# Minibinder mutations against a Chloroflexota response regulatory domain

The target was a response regulatory domain-containing protein from Chloroflexota.

Target sequence: MNLTFITNHKGEAEPLKANTMAKILFIDDDTHTLSLMEQIALILGHSAILCPTAKDAMRMALETLPDLIMLDIHMQELNGFDVVKHLRNDEITMKTPIIILSASEPDFETEKAISVGADGFLPKPLTIRDLETVVAKFNI

Starting minibinder: DKEIKDILYEIAEIIIEVLQKMRAIIKRLKRKVKRLKKKDDDDSEYYEKKVDKMEKKYDEAFKDAMEILKKLREIMKELDD

Co-folded model of the target and the binder:
Amino acid sequence: MNLTFITNHKGEAEPLKANTMAKILFIDDDTHTLSLMEQIALILGHSAILCPTAKDAMRMALETLPDLIMLDIHMQELNGFDVVKHLRNDEITMKTPIIILSASEPDFETEKAISVGADGFLPKPLTIRDLETVVAKFNI
Amino acid sequence: DKEIKDILYEIAEIIIEVLQKMRAIIKRLKRKVKRLKKKDDDDSEYYEKKVDKMEKKYDEAFKDAMEILKKLREIMKELDD
Repeated sequence: MNLTFITNHKGEAEPLKANTMAKILFIDDDTHTLSLMEQIALILGHSAILCPTAKDAMRMALETLPDLIMLDIHMQELNGFDVVKHLRNDEITMKTPIIILSASEPDFETEKAISVGADGFLPKPLTIRDLETVVAKFNI
Repeated sequence: DKEIKDILYEIAEIIIEVLQKMRAIIKRLKRKVKRLKKKDDDDSEYYEKKVDKMEKKYDEAFKDAMEILKKLREIMKELDD
């Protein structure tokens, strides 16, 4: 099997990895928003795992072993703070990068999620460029 | 080809951003309806009807946008070849 190098948008050659897509878990209780975030991931050549409920977040993270978790801080049944705590308390998921998605300014719940181990915050709406930047930052 | 891909990328970003902003407006109005119902405020019926109209239009635009984005991805992929 031959590896093929692809020039990135900066003009640098990068190795093409076998199964090179990152797996990104999106957790948000609005299915329309999840579908749009999926399109963002697909445009960048990644795959998306869509989790419409906070209660399934831990199970889906363990079953799919994502490279990145993007989490809405304000979901109706459970807040994102509890999801971050659970993910950080499990040896399998404790090191997975977690980025919080929230309104344009961080709020108290966003600050709590960071205090218990979320790796960062991005304001909604999520853009293609934002996801590209996060993937690059965590070497995913 | 790189200039064409950059244009298609920008078009996809605009489509996605507009839909996300429209969805945010709908969600904000849904929260307003919920608050007005808790207050037993008669305005809740007006805003609820407005939300219903906006959701129907959003669903139509969303469906069309998903087809467009799929085609944009297909074209972008062909330009890589």

Nothing was tested at the bench, so all structures and binding effects here are predictions.

## K27E

Introduced into the starting design, K27E produced a predicted loss in binding. On the binder's first helix, K27 had formed a salt bridge with target D30. Glutamate made no lasting contact, and binder R23 also lost its bridge to D30, suggesting that this acidic loop disfavored a negative charge.

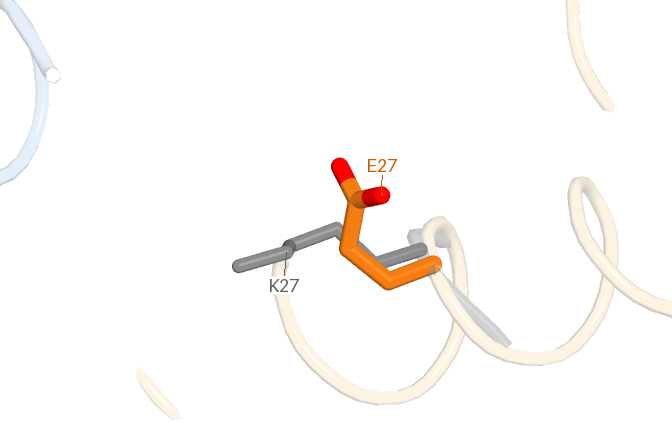
K27E, with the old binder overlaid on the new pose and the old side chain gray, the new orange and no target residue (otherwise blue) near enough to draw. Dashes in these pictures mark polar contacts in a single prediction; the description keeps to bonds found in a majority of the models.

## E13A and L69Q

With E13A and L69Q included, the binder was expected to fall far behind the best design so far. E13 had packed against target T127 and I128, whereas alanine only grazed I128. On the second helix, Q69 loosened leucine's contact with target Q39. Either loss of packing could have been responsible.

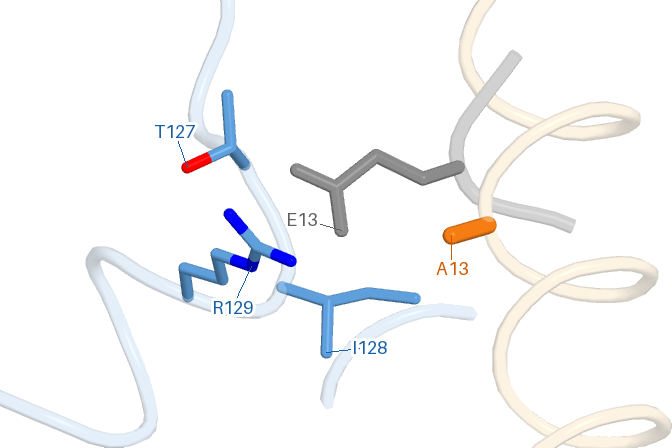
E13A beside target T127, I128 and R129.

## Q20I

The Q20I variant was a much weaker binder in the prediction. Isoleucine kept glutamine's packing against target L36 and P125 but could not form its hydrogen bond to the backbone of target L126. That polar link appeared to matter beyond simply filling the space.

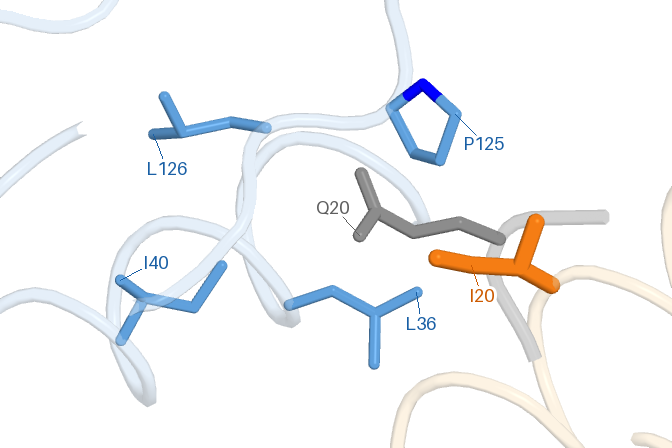
Q20I among target L36, I40, P125 and L126.

## Q20V

Q20V lowered predicted binding. Valine also lacked the hydrogen bond to target L126 and, of glutamine's partners, retained only P125. The contacts did not explain why it cost less than isoleucine.

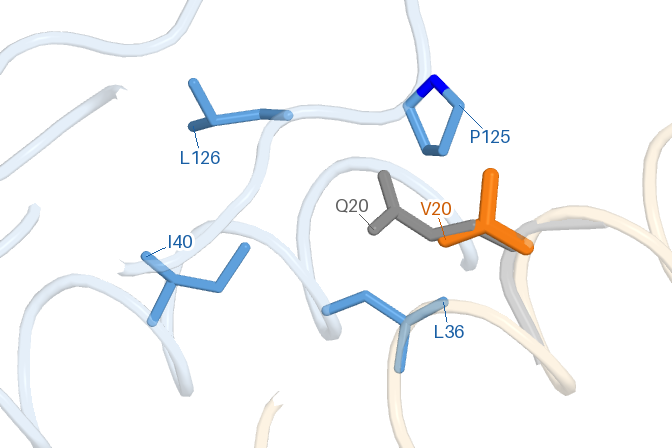
Q20V among target L36, I40, P125 and L126.

## Y9M and E13W

Carrying Y9M and E13W, the candidate was predicted to underperform the best design so far. Methionine stayed against target I43 but gave up tyrosine's contact with I128 and hydrogen bond to E132. Tryptophan kept glutamate's packing and added target I40. The added bulk may not have repaid the lost tyrosine contacts, though neither mutation was tried alone.

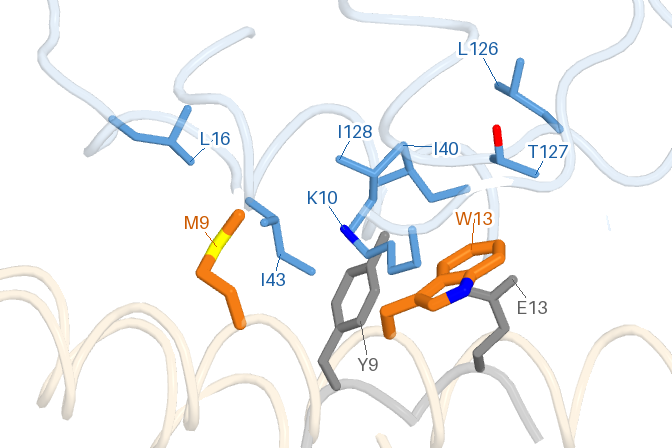
Y9M and E13W near target I40, I43, T127 and I128.

## R73I

The R73I variant was about equal to the best design so far in computed binding and was not kept. Arginine, on the second helix, had hydrogen-bonded to target Q39 and lain against L42 and I43. Isoleucine retained only I43, so the other contacts seemed dispensable.

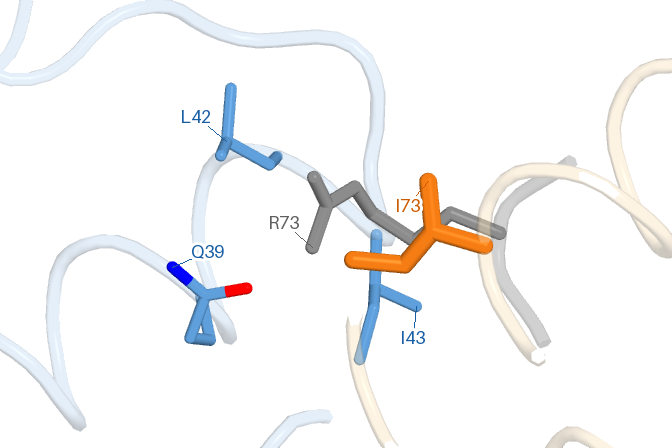
R73I facing target Q39, L42 and I43.

## K2M and Q20N

Together, K2M and Q20N produced a modelled loss in binding. Binder position 2 had no stable target contact before or after. Asparagine kept an amide but, one carbon shorter than glutamine, lost target L36 and the hydrogen bond to L126. Position 20 was therefore the likelier cause.

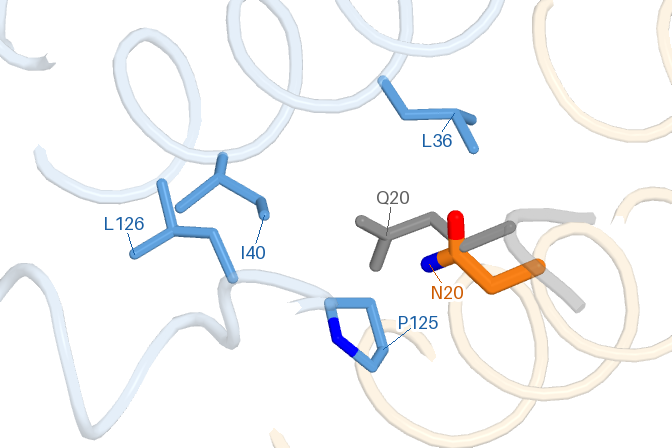
Q20N among target L36, I40, P125 and L126.

## K5F and I16L

With K5F and I16L present, the binder was predicted to outbind the best design so far, and both were carried forward. Neither residue at position 5 engaged the target steadily. L16 kept isoleucine's contacts with target I40 and I128 and added L36, while binder Y9 and E13 gained hydrogen bonds to the backbone of target R129. Leucine may have seated the first helix better on this hydrophobic patch, but its effect was not isolated.

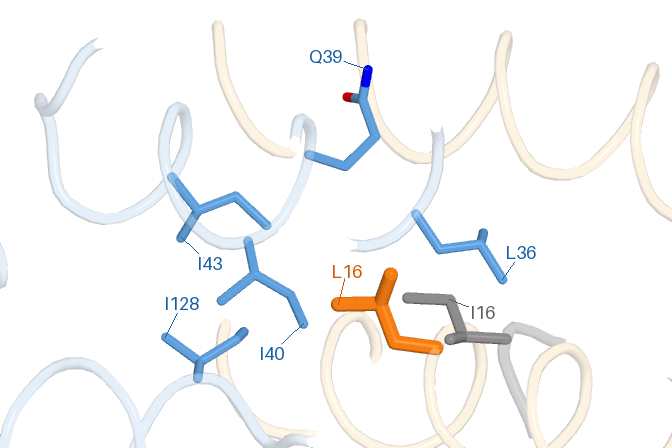
I16L against target L36, Q39, I40, I43 and I128.

## K2R

The K2R variant showed essentially unchanged predicted binding and was set aside. The mutation preserved the charge near the binder's N-terminus, where neither side chain held on to the target.

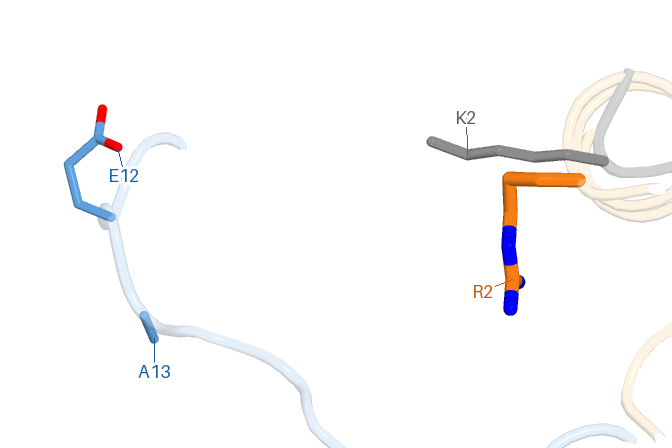
K2R with target E12 and A13.

## E13V and R73K

Introducing E13V and R73K produced a large predicted loss in binding. No reliable pose emerged, so the new contacts were unknown. Valine could not reproduce E13's hydrogen bonds to the backbone of target I128 and R129, while lysine replaced the arginine lying on target Q39, L42 and I43. The earlier tolerance of R73I pointed tentatively to E13V.

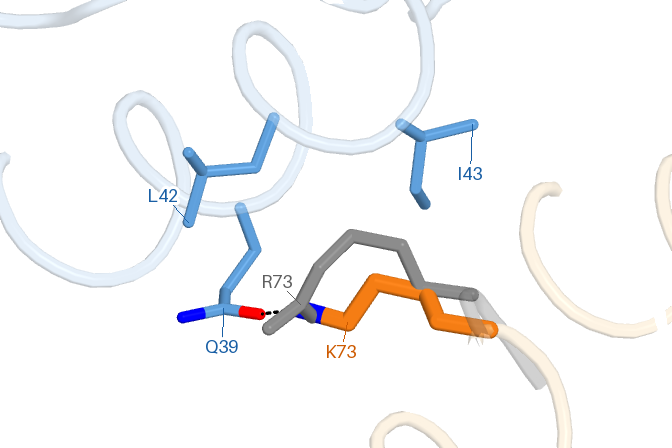
R73K with target Q39, L42 and I43.

## F62H

With F62H, the candidate was expected to outbind the best design so far, and it took that place. Phenylalanine on the second helix had packed against target H32, S35 and L36, which histidine only brushed. Meanwhile, binder K27 gained salt bridges to target D28, D29 and D72. The smaller, more polar ring perhaps let lysine settle into this acidic cluster.

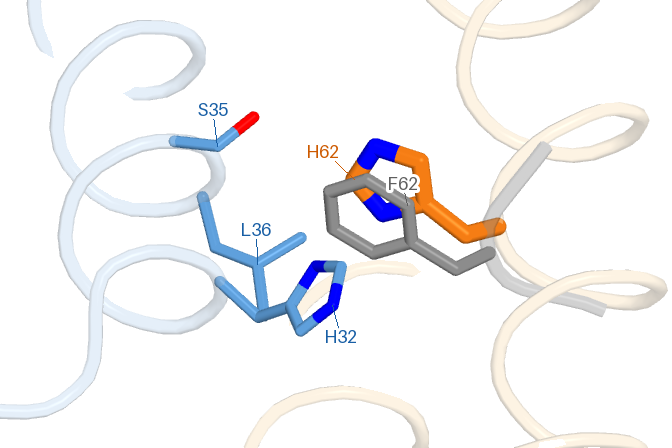
F62H beside target H32, S35 and L36.

## L19M and R31H

The variant with L19M and R31H had about the same predicted binding and was not adopted. Methionine packed on target L36 as leucine had. H31 turned arginine's glancing contact with target Q76 into packing and a hydrogen bond, and binder H62 packed more closely. Binder E17 and K27 lost packing on target P125 and D30, respectively, possibly offsetting those gains.

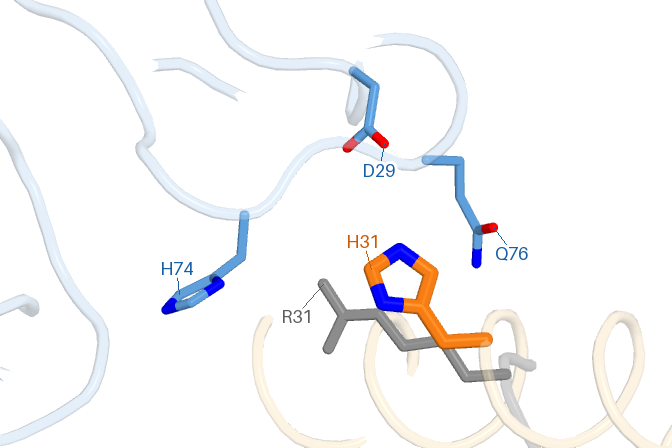
R31H near target D29, H74 and Q76.

## K34R and M66I

Added to the best design so far, K34R and M66I reduced predicted binding. Position 34 still only skimmed target Q76, and isoleucine packed on target Q39 as methionine had. However, binder K27 lost its bridges to target D28, D29 and D72. Branched isoleucine may have altered how the helices sat, though this candidate could not separate the mutations.

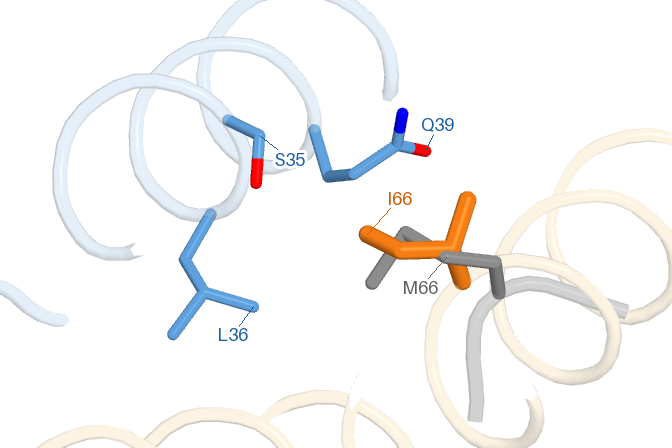
M66I facing target S35, L36 and Q39.

## D80Q

With D80Q included, the binder tracked the best design so far closely in the prediction, and the mutation was dropped. Aspartate near the binder's C-terminus had no persistent partner, and glutamine merely grazed target M1 and N2.

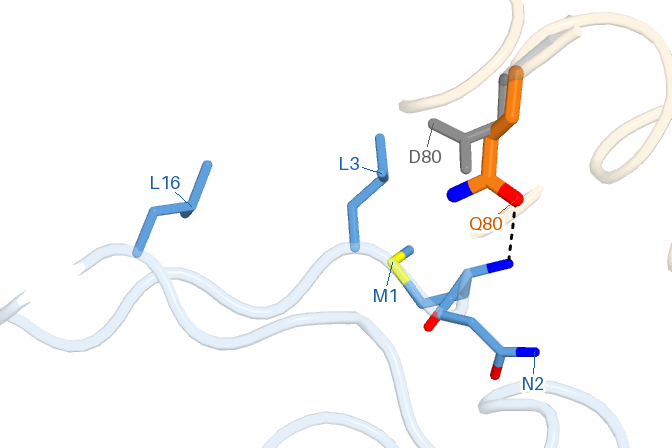
D80Q near target M1, N2, L3 and L16.

## Q20Y

The Q20Y variant was predicted to be a far weaker binder. Tyrosine lay against target K124 and P125, losing L36 and the hydrogen bond to L126. The binder shifted, and its E17 and K21 left target P125. Every replacement for Q20 had lost that backbone bond, supporting its role as an anchor.

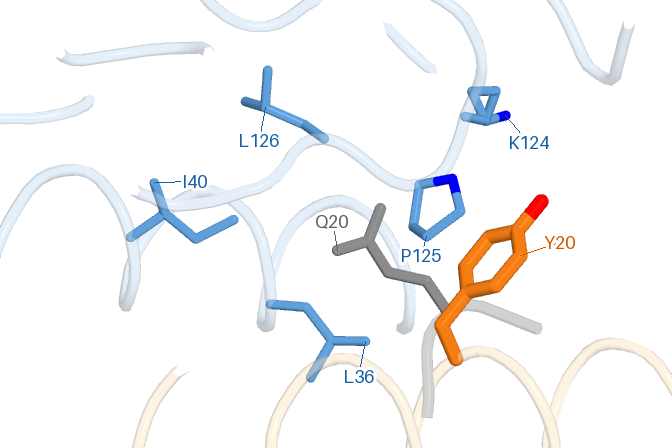
Q20Y among target L36, I40, K124, P125 and L126.

## L19Y

L19Y produced a large loss in computed binding. Leucine had packed only on target L36, while tyrosine also reached H32 and T33 and hydrogen-bonded to the T33 backbone. The binder moved, however, pulling its E13 and L16 off target I128 and breaking Y9's bond to target E132. The ring was probably too bulky for the original pose.

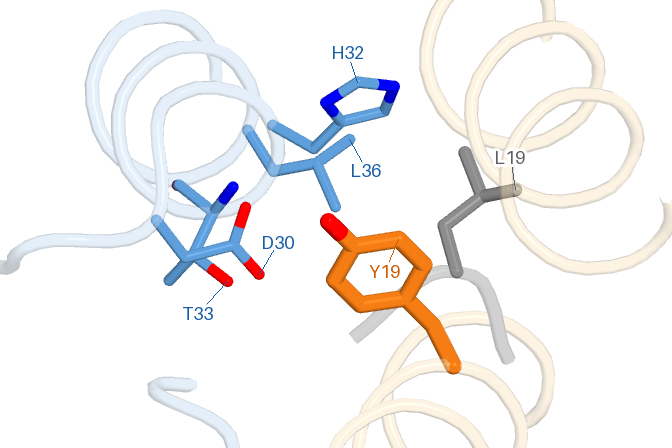
L19Y against target D30, H32, T33 and L36.

## K34R

With K34R alone, the binder was expected to match the best design so far, which stayed in place. Arginine packed on and hydrogen-bonded to target Q76, which lysine had scarcely reached, without evident benefit. This implicated M66I in the earlier paired loss.

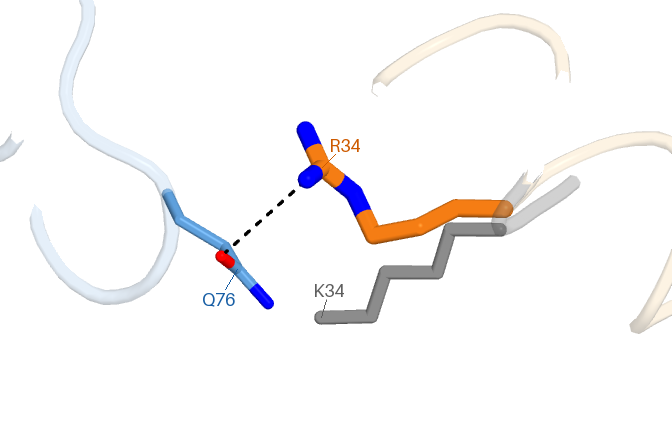
K34R beside target Q76.

## R31Y

The R31Y variant bound about as well in the prediction and was not kept. Arginine had only brushed target H74 and Q76. Tyrosine packed on Q76 and hydrogen-bonded to target D29 and the H74 backbone, but binder K27 stopped packing on target D30. Extra contacts at this edge again brought no clear gain.

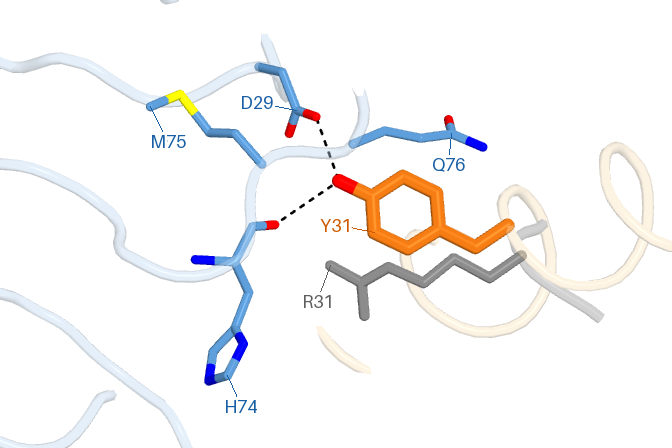
R31Y near target D29, H74, M75 and Q76.

## The resulting design

The best design overall carried K5F, I16L and F62H. It was predicted to bind far better than the start, with a confidently modelled interface.

Final sequence: DKEIFDILYEIAEIILEVLQKMRAIIKRLKRKVKRLKKKDDDDSEYYEKKVDKMEKKYDEAHKDAMEILKKLREIMKELDD

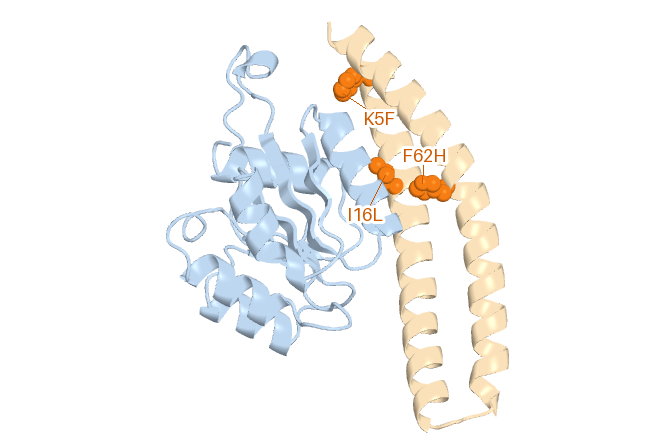
The final complex, with the target pale blue, the binder pale orange and the mutated side chains as orange spheres.

## What the target wants

The predictions favored a first helix combining compact hydrophobic packing with polar anchors. Binder L16 and L19 covered the patch formed by target L36, I40 and I128. Q20 supplied an amide long enough to reach the target's L126 backbone. Y9 and E13 bonded to the backbone around target R129, with Y9 also reaching E132, although these two were only mutated in pairs. Positive side chains at binder positions 23 and 27 suited the target's aspartate cluster.

On the second helix, the predictions preferred histidine to phenylalanine at 62 and, by inference, methionine to isoleucine at 66, while 73 tolerated isoleucine. They disfavored replacing Q20, placing an acid at 27 or tyrosine at 19, and probably shortening E13. Changes at binder positions 2 and 80, or extra contacts with target Q76, offered little predicted benefit.